This site on a helix-turn-helix domain-containing protein from Lactiplantibacillus asks a binder to solve two chemical problems at once. One part is greasy and aromatic, built around two phenylalanines. Beside it lies a cluster of lysines and arginines, which calls for acids. Between and around them run strand edges and loops with polar groups that want hydrogen-bonding partners. A side chain that suits one zone can be wrong a few ångströms away.

The binder is a nanobody, and both chains are numbered sequentially from the first residue shown. Every structure and every outcome below is computed; nothing here has been measured.

Target sequence: MGPMTDKHHPKISGDIWLFGIDIENRECYLKFQIKDGDIIFWISTHPAEYPLEYPFKNSLFWLASLEVLMMTKKVFYNEELDTTEEYSEVWKYELMQVKDIPDLIVRNHYWKDDRGELWLDFNDPNENFRRAFNAYRSRKEFMQPNDIKKLRGNLHLSQRVFSERLGISYAKASRIENNKRVQTLSQEISFRKAQQDCER

Starting nanobody: QVQLQESGGGLVQAGGSLRLSCAASGSISSFPIMTWYRQAPGKQREWVATMYYDGDTEYASSVEGRFTLSRDNAKNTVYLQMNSLKPEDTAVYYCNLLRMSRQYWGQGTQVTVSS

Structure prediction before any mutation:
């Protein structure tokens, strides 16, 4: 399948490419676009409107499409191995399980050692969790942390006063806004009600 | 490489207690997210409880107030204390740790609660 115009969006510059791709035995599809000299792509589990082609199945290109080794290298101390060595930056699409959702597609960031093993960023080991939590919120159609922060800002409230007004413990509200956990549906409803009240 | 071994399952009468353990080889020092799942025969795997990397915990409504997560970083072990057990808690319990570069799953431990 060659390039095509994105039929789910208004016409934009560059062609959209749509293919089938398997991630951990789950059918997904890959969209990508060349825009202003850059390649932009997505992977999703959205239902396909038409049969998918799998041009990358069972090939080395398929593996390279899921994991991208960057030219960036850094030296890190690895507490688990008690070693200091050089690592290469890697980005990889993965299925992540968060609570009740087993199949969130996340583009995760890693450092690869000389043995080929992937490690989380030693200076920001929770970054991929934050990516997974954002994907969870997107699947649930929940406010992202930035949206919650903006809501609280529009109300001119501290985190403590905001949590008190919504009946959410301060610790939980702080963790949700700082993307250390995802909100429950009940908490999301409270955010939406506060947003509606603010907009009048 | 991290390997997980669940233990502590068994047969218990309703109302009883069990403590499940998930021991990891290697250090589980900073930053794991730990989750227990369970699967009864013929059913889909069900989320039970999560311990977040900062120690915060969250429980499924069916177990909240009865089950408690804890961990011992010195022993590389996470625990699920299960009190007031019900026949509906009968399942194979799986430990899942997200640590460093991988998700890790144990092989499961059987919990059977007789009425």
């Amino acid at each position: 399948m060659g390039p095509m115009t994105d039929k789910h969006h208004p016409k934009i510059s560059g062609d959209i490419w749509l293919f089938g791709i398997d991630i951990e035995n789950r059918e997904c599809y890959l969209k990508f676009q060349i825009k202003d000299g850059d390649i932009i792509f997505w992977i999703s589990t959205h239902p396909a409107e038409y049969p998918l082609e799998y041009p990358f199945k069972n090939s080395l290109f398929w593996l390279a499409s899921l994991e991208v080794l960057m030219m960036t290298k850094k030296v890190f101390y690895n507490e688990e191995l008690d070693t200091t060595e050089e690592y290469s930056e890697v980005w990889k699409y993965e299925l992540m399980q968060v609570k009740d959702i087993p199949d969130l597609i996340v583009r995760n960031h890693y450092w690869k050692d000389d043995r080929g093993e992937l490690w989380l960023d030693f200076n920001d080991p929770n970054e991929n969790f934050r990516r997974a939590f954002n994907a969870y919120r997107s699947r649930k159609e929940f406010m992202q942390p930035n949206d919650i922060k903006k809501l609280r800002g529009n109300l001119h409230l501290s985190q403590r006063v905001f949590s008190e007004r919504l009946g959410i413990s301060y610790a939980k509200a702080s963790r949700i806004e700082n993307n250390k956990r995802v909100q429950t549906l009940s908490q999301e409803i409270s955010f939406r009600k506060a947003q509606q009240d603010c907009e009048r | 490489q991290v390997q997980l071994q669940e233990s502590g399952g068994g047969l218990v009468q309703a109302g009883g207690s069990l403590r499940l353990s998930c021991a990891a080889s290697g250090s589980i020092s900073s930053f794991p997210i730990m989750t227990w799942y369970r699967q009864a025969p013929g059913k889909q795997r069900e989320w039970v409880a999560t311990m977040y990397y900062d120690g915060d915990t969250e429980y499924a409504s069916s177990v909240e107030g009865r089950f408690t997560l804890s961990r011992d970083n010195a022993k590389n072990t996470v625990y699920l204390q299960m009190n007031s057990l019900k026949p509906e808690d009968t399942a194979v319990y799986y430990c899942n740790l997200l640590r460093m570069s991988r998700q890790y799953w144990g092989q499961g431990t059987q919990v059977t609660v007789s009425s």

In the starting model, the binder's I33 (CDR1) sits against the target's F129 and F133, and its Y52 (CDR2) covers F133 and R181. Three CDR2 acids, D54, D56 and E58, form salt bridges within the target's basic group of K99, R175 and R181. CDR3 reaches F129 with L98, W119 with M100 and S101, and E80 with R99. Each round tests its changes on the current lead.

Round 1: F31N/S101D

This pair is predicted to improve binding, and it becomes the current lead. In CDR1, F31 only grazes the target's N126 and F129, and N31 does little more, touching F129 lightly. In CDR3, S101 leaves W119, and D101 lies against Y110, with its negative charge uncomfortably near the target's E94. Elsewhere, the binder's R45 loses a hydrogen bond to Q97 and R99 loses its salt bridge with E80, while D56 gains one with K172. That extra charge pair may help, but the contacts don't clearly explain the gain.

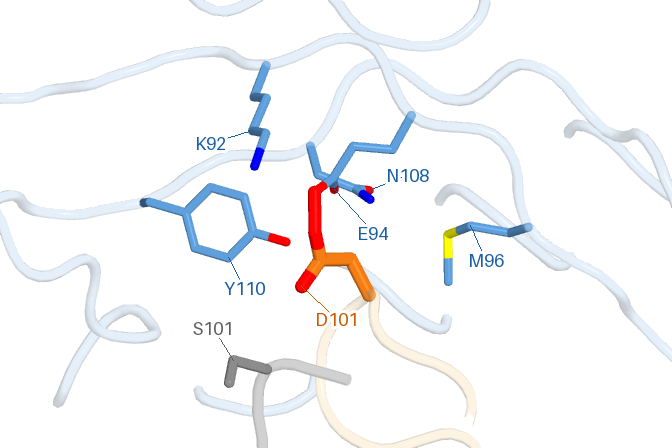
S101D, with the old binder laid onto the new pose: old side chain gray, new one orange, and target residues K92, E94, M96, N108 and Y110 blue. Throughout, dashed lines are the polar contacts of just the one model drawn; the text follows the consensus of the predictions, so the two can differ.

Round 2: S30G/Y52L/D56T/D101S

The four changes together are predicted to be damaging, by a large margin, so the current lead stays. Before them, S30 lightly touches the target's L120, Y52 covers F133 and R181, D56 pairs with K172, R175 and R181, and D101 rests on Y110. Afterward the model finds no placement it can trust, so there are no new contacts to interpret. One plausible inference is that T56, being uncharged, cannot replace an acid facing three basic residues. The round cannot separate that from the other three changes.

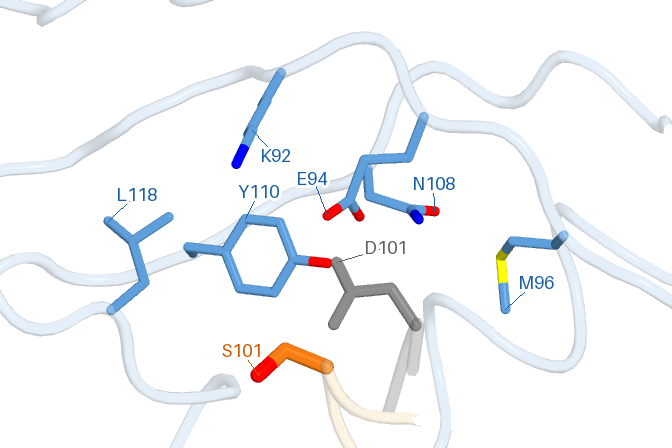
D101S, drawn with target residues K92, E94, M96, N108, Y110 and L118.

Round 3: E58D/L98Q

This combination ranks better and is carried forward. At the edge of CDR2, D58 is one carbon shorter than E58; it gives up contact with the target's T184 but keeps its salt bridges with K99 and R181. In CDR3, L98 lies on M96 and F129, whereas Q98 turns to Q97, touching it and hydrogen-bonding to its backbone. The binder's Q103 also gains a hydrogen bond to Q97. A polar side chain probably suits this polar spot better than leucine, though E58D shares the credit.

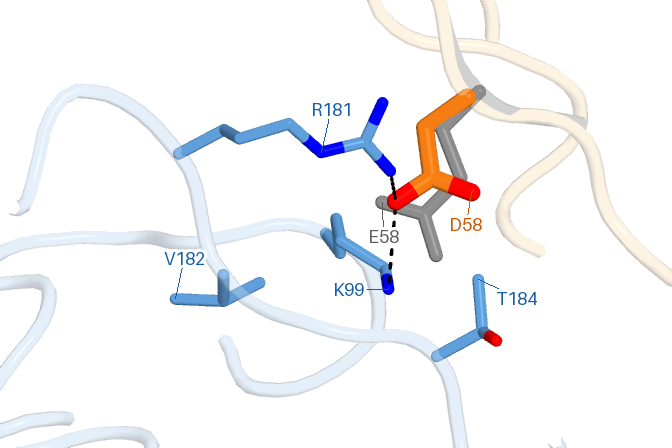
E58D, drawn with target residues K99, R181, V182 and T184.

Round 4: Y52T/D101Y

The pair ranks far worse and is dropped. T52 has only slight contact with the target's K180, where Y52 covered F133 and R181. Y101 finds new neighbors in E79, W119 and F122 and a backbone-to-backbone hydrogen bond with L120, but the whole pose shifts. Q98 and M100 pick up contacts of their own, while I33 loses F133 and Y37 loses its hydrogen bonds to Q97 and to the backbone of K99. Threonine is probably too small to replace the tyrosine ring; the part played by Y101 can't be separated.

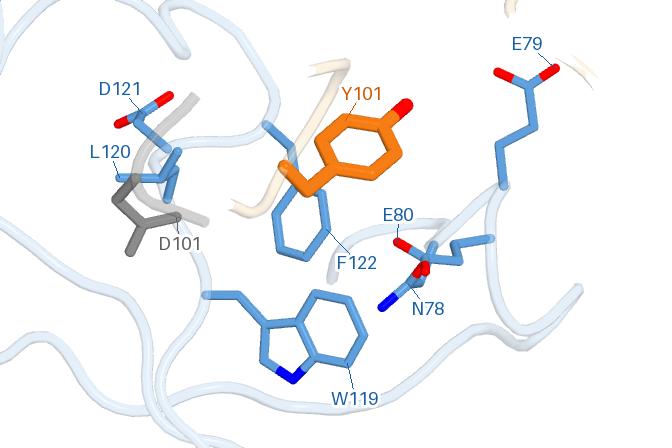
D101Y, with the old binder laid onto the new pose, and target residues N78, E79, E80, W119, L120, D121 and F122.

Round 5: Y52Q/Q103D

Binding is predicted to be strongly impaired, and the current lead holds. Q52 makes only faint contact with the target's F133 and K180, in place of the tyrosine's firmer hold on F133 and R181. In CDR3, D103 loses the hydrogen bond that Q103 made to Q97. The binder's R45 gains one to that same residue, evidently not enough to compensate. Glutamine has no aromatic ring to lay against F133, which may explain part of the loss.

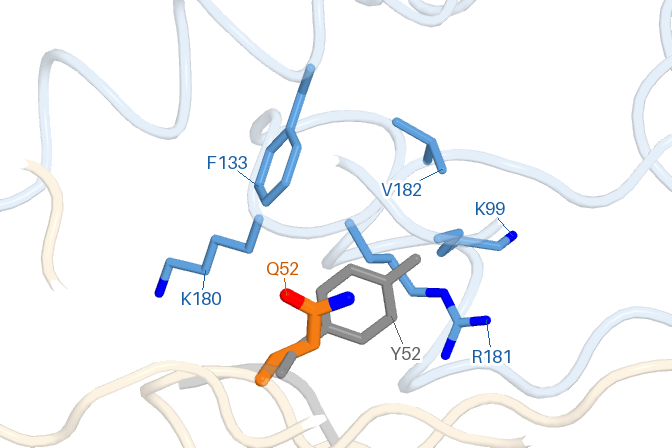
Y52Q, drawn with target residues K99, F133, K180, R181 and V182.

Round 6: I33L/M100S

These changes are predicted to be advantageous, and both are kept. In CDR1, L33 holds the same two target residues as I33, F129 and F133. In CDR3, M100 had been resting on L120; S100 instead touches F129, and its backbone hydrogen-bonds to Y110. That added hydrogen bond may more than repay the lost greasy contact, although the round doesn't show how much each change contributes.

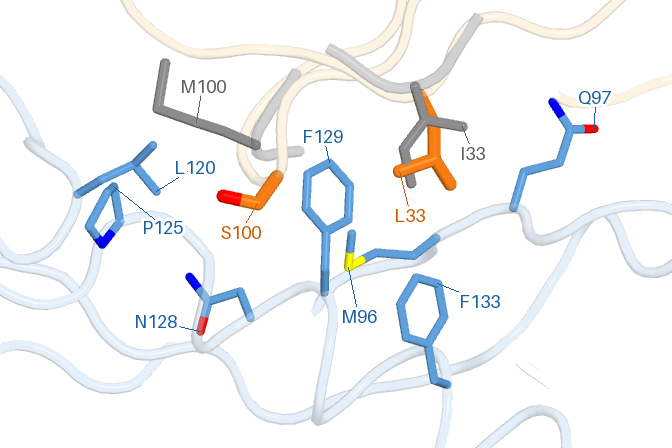
M100S and I33L, drawn with target residues M96, Q97, L120, P125, N128, F129 and F133.

Round 7: L33V/Y52Q

This pair ranks worse, and the current lead remains. V33 keeps the target's F129 but loses F133. Q52 still reaches F133 but gives up R181. Around them, Y53 also leaves F133 and D56 loses its salt bridge with K172, while Q98 gains contact with F129. Valine is shorter than leucine, and glutamine lacks tyrosine's ring, so both changes probably thin the cover over F133.

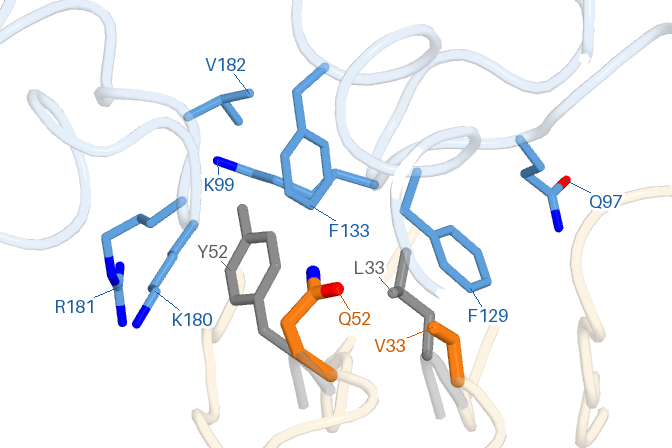
Y52Q and L33V, drawn with target residues Q97, K99, F129, F133, K180, R181 and V182.

Round 8: Q98L/S100M

Restoring these two earlier CDR3 residues is predicted to impair binding, so neither is adopted. L98 returns to the target's M96 and F129 and gives up the hydrogen bond to the backbone of Q97. M100 goes back to L120, and the backbone hydrogen bond to Y110 disappears. Q103 loses its hydrogen bond to Q97 as well. The likely cost is polar: two greasy side chains gain surface contact while three hydrogen bonds vanish.

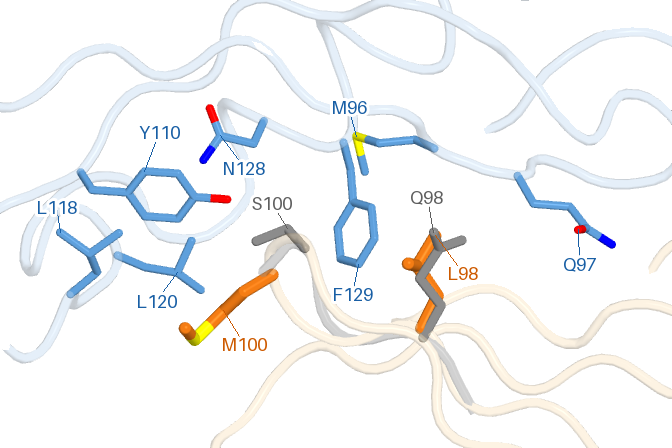
S100M and Q98L, drawn with target residues M96, Q97, Y110, L118, L120, N128 and F129.

Round 9: L33M/Q98S

Here the prediction is essentially level: the changes are tolerated, but the current lead is retained. M33 still covers the target's F129 and F133. S98 merely brushes F129, and the hydrogen bonds that Q98 and Q103 made to Q97 are both gone. Methionine is flexible and greasy enough to stand in for leucine, which may be why position 33 copes. The contacts don't show why losing the Q97 hydrogen bonds costs so little here.

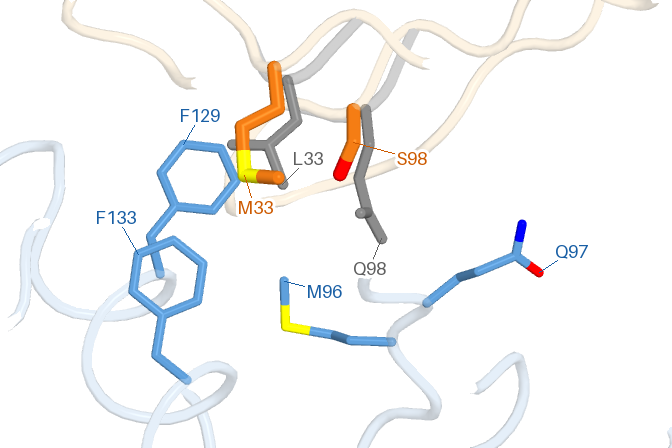
L33M and Q98S, drawn with target residues M96, Q97, F129 and F133.

Round 10: S29L/S100P

The two changes rank about level with the current lead, which is not replaced. In CDR1, S29 barely meets the target's E80, while L29 lies against it. In CDR3, P100 keeps the backbone hydrogen bond to Y110 and the contact with F129, and adds L120. Y52 also gains a hydrogen bond to the backbone of V182. More contacts bring no predicted gain, perhaps because a greasy leucine gets little from a charged glutamate.

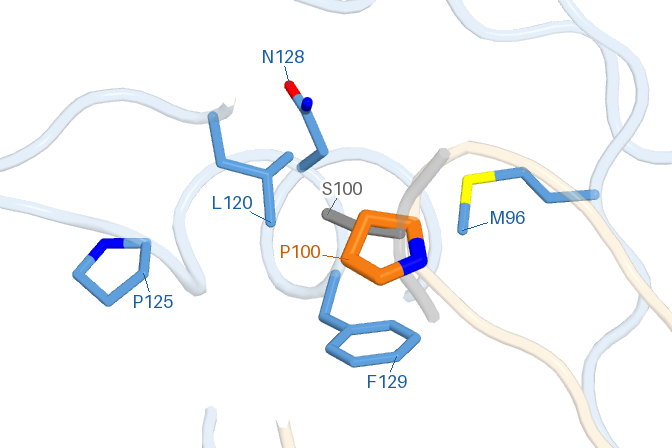
S100P, drawn with target residues M96, L120, P125, N128 and F129.

Round 11: Y52R/D56G

Predicted binding falls sharply, and the changes are discarded. In the current lead, Y52 covers the target's F133 and R181, while D56 forms salt bridges with K172 and R181 and rests on R175. With R52 and G56 the model no longer settles on a reliable pose, so the replacements' contacts can't be read. Charge offers a reasonable inference: the pair adds a positive group and removes a negative one, opposite a basic surface.

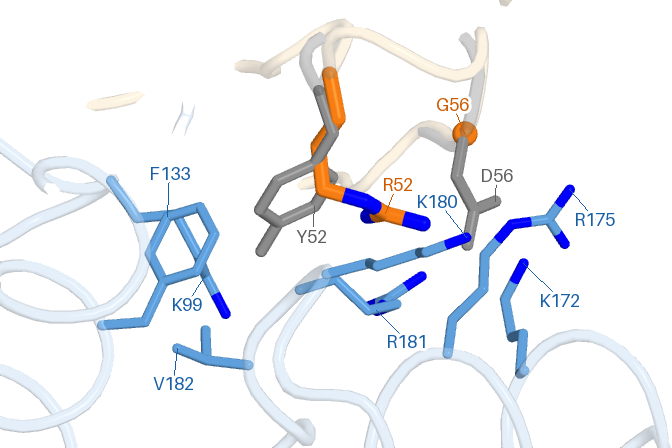
Y52R and D56G, with the variant laid onto the earlier design's pose, and target residues K99, F133, K172, R175, K180, R181 and V182.

Round 12: P32Y/Y53P/R99I/D101S

This set of four is predicted to improve binding and becomes the current lead. Y32 adds a light touch on the target's F129, where P32 had no lasting contact. P53 keeps N126 and F129 but gives up Y53's contact with F133. I99, like R99, makes only slight contact, now with L120 as well as F129. D101 leaves Y110, and S101 contacts and hydrogen-bonds to E94. N31, unchanged itself, gains P125 and a hydrogen bond to N126. A neutral serine probably suits E94 better than an acid does, but the gain belongs to the set.

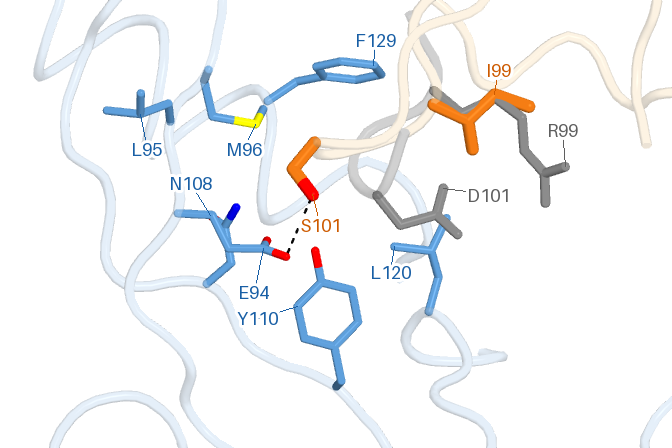
D101S and R99I, drawn with target residues E94, L95, M96, N108, Y110, L120 and F129.

Round 13: Y52R/D58R

The double arginine change is predicted to be severely damaging and goes no further. Y52 had covered the target's F133 and R181, and D58 had paired with K99 and R181. Once both are arginine, no dependable pose emerges. Repulsion is the plain inference, since two new positive charges face lysines and arginines and an acid that matched them is gone.

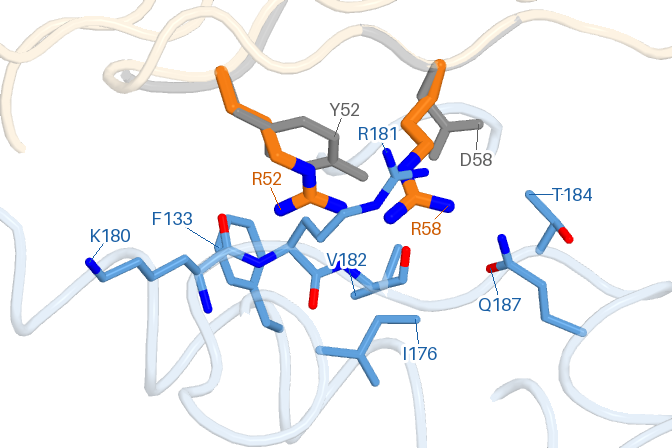
D58R and Y52R, with the variant laid onto the earlier design's pose, and target residues F133, I176, K180, R181, V182, T184 and Q187.

Round 14: N96R/Q98S

This pair ranks worse, leaving the current lead in place. In CDR3, R96 presses on the target's Q97, which N96 only skims. S98 drops Q98's contacts with Q97 and just grazes F129. Q103 loses both its hydrogen bond and its contact with Q97, and D58 no longer rests on R181. The arginine's one new contact probably doesn't repay the lost polar ones. S98 was tolerated alongside M33, so N96R is a suspect, but not a proven one.

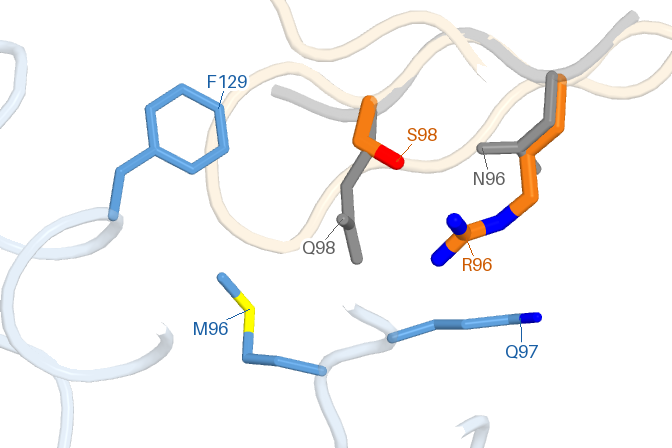
Q98S and N96R, drawn with target residues M96, Q97 and F129.

Round 15: Y52K/D56N/S100R/S101H

Together, these four are predicted to impair binding, and none is carried forward. K52 keeps the target's F133 and hydrogen-bonds to the backbone of K180, but its charge sits close to R181. N56 retains R175 through a hydrogen bond and loses all three of D56's salt bridges. In CDR3, R100 gains a salt bridge with E117, joined by R102, while H101 trades E94 for Y110 and L118. N31, L33 and D58 each lose a contact. The new charge pairs at E117 probably don't make up for those lost in CDR2.

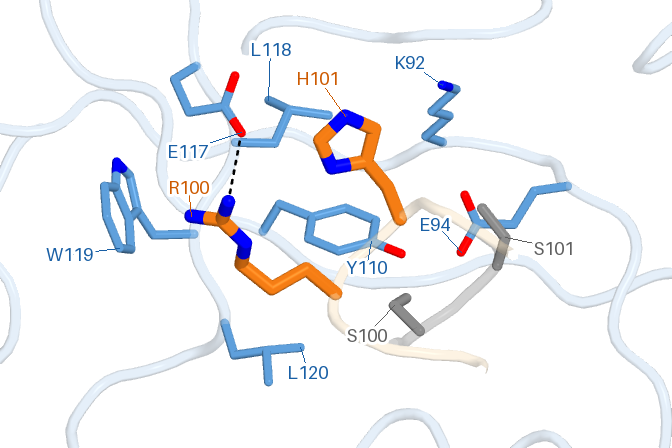
S100R and S101H, with the old binder laid onto the new pose, and target residues K92, E94, Y110, E117, L118, W119 and L120.

Round 16: N31I/Y52D

The pair ranks worse and is set aside. I31 stays on the target's P125 but loses N126 and its hydrogen bond. D52 gains a salt bridge with R175 but no longer covers F133 or R181. L33 also loses F133, P53 loses N126, and D56 loses K172. Even a well-matched charge at position 52 seems unable to replace the aromatic contact, though N31I may share the blame.

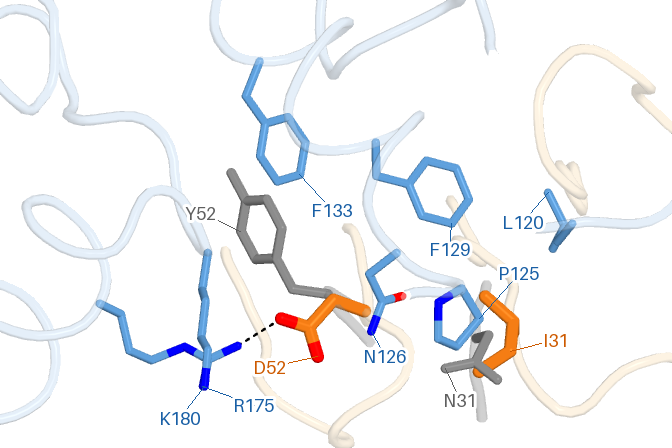
Y52D and N31I, drawn with target residues L120, P125, N126, F129, F133, R175 and K180.

The overall best is therefore the design from Round 12, predicted to rank far better than the starting nanobody. It differs from the start by F31N, P32Y, I33L, Y53P, E58D, L98Q, R99I and M100S; position 101 is back to its original serine.

Final nanobody: QVQLQESGGGLVQAGGSLRLSCAASGSISSNYLMTWYRQAPGKQREWVATMYPDGDTDYASSVEGRFTLSRDNAKNTVYLQMNSLKPEDTAVYYCNLQISSRQYWGQGTQVTVSS

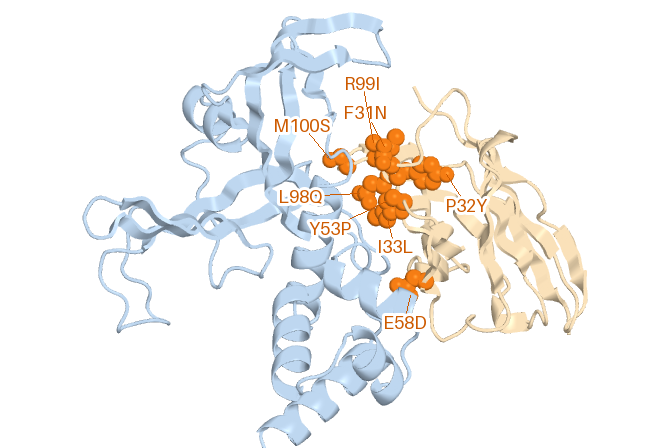
The whole final complex, target pale blue and binder pale orange, with the side chains that differ from the start shown as orange spheres.

What this target wants from a binder

The predictions favor a tyrosine at binder position 52, lying over the target's F133 and R181. Leucine, threonine, glutamine, arginine, lysine and aspartate all appear there only in losing rounds, though never alone. Position 33 favors a greasy side chain long enough to cover F129 and F133: leucine and isoleucine do this, methionine looks tolerable, and valine falls short.

Facing K99, K172, R175 and R181, the predictions favor acids at 54, 56 and 58. D54 is never tested. Losing the charge at 56 always accompanies a poorer result, but always alongside a change at 52. At 58, aspartate and glutamate both keep the key salt bridges. Adding positive charge at 52 or 58 is best avoided.

The remaining positions favor small or polar groups. N31 suits P125 and N126. Q98 and Q103 suit Q97, although serine at 98 is tolerated once. At 100, serine does well and proline holds level, while methionine and arginine appear in losing rounds. At 101, serine can hydrogen-bond to E94 and is the best supported choice; aspartate also appears in a winning pair, and tyrosine and histidine only in losing sets. Because nearly every round mixes changes, these are preferences to test one at a time, not settled rules.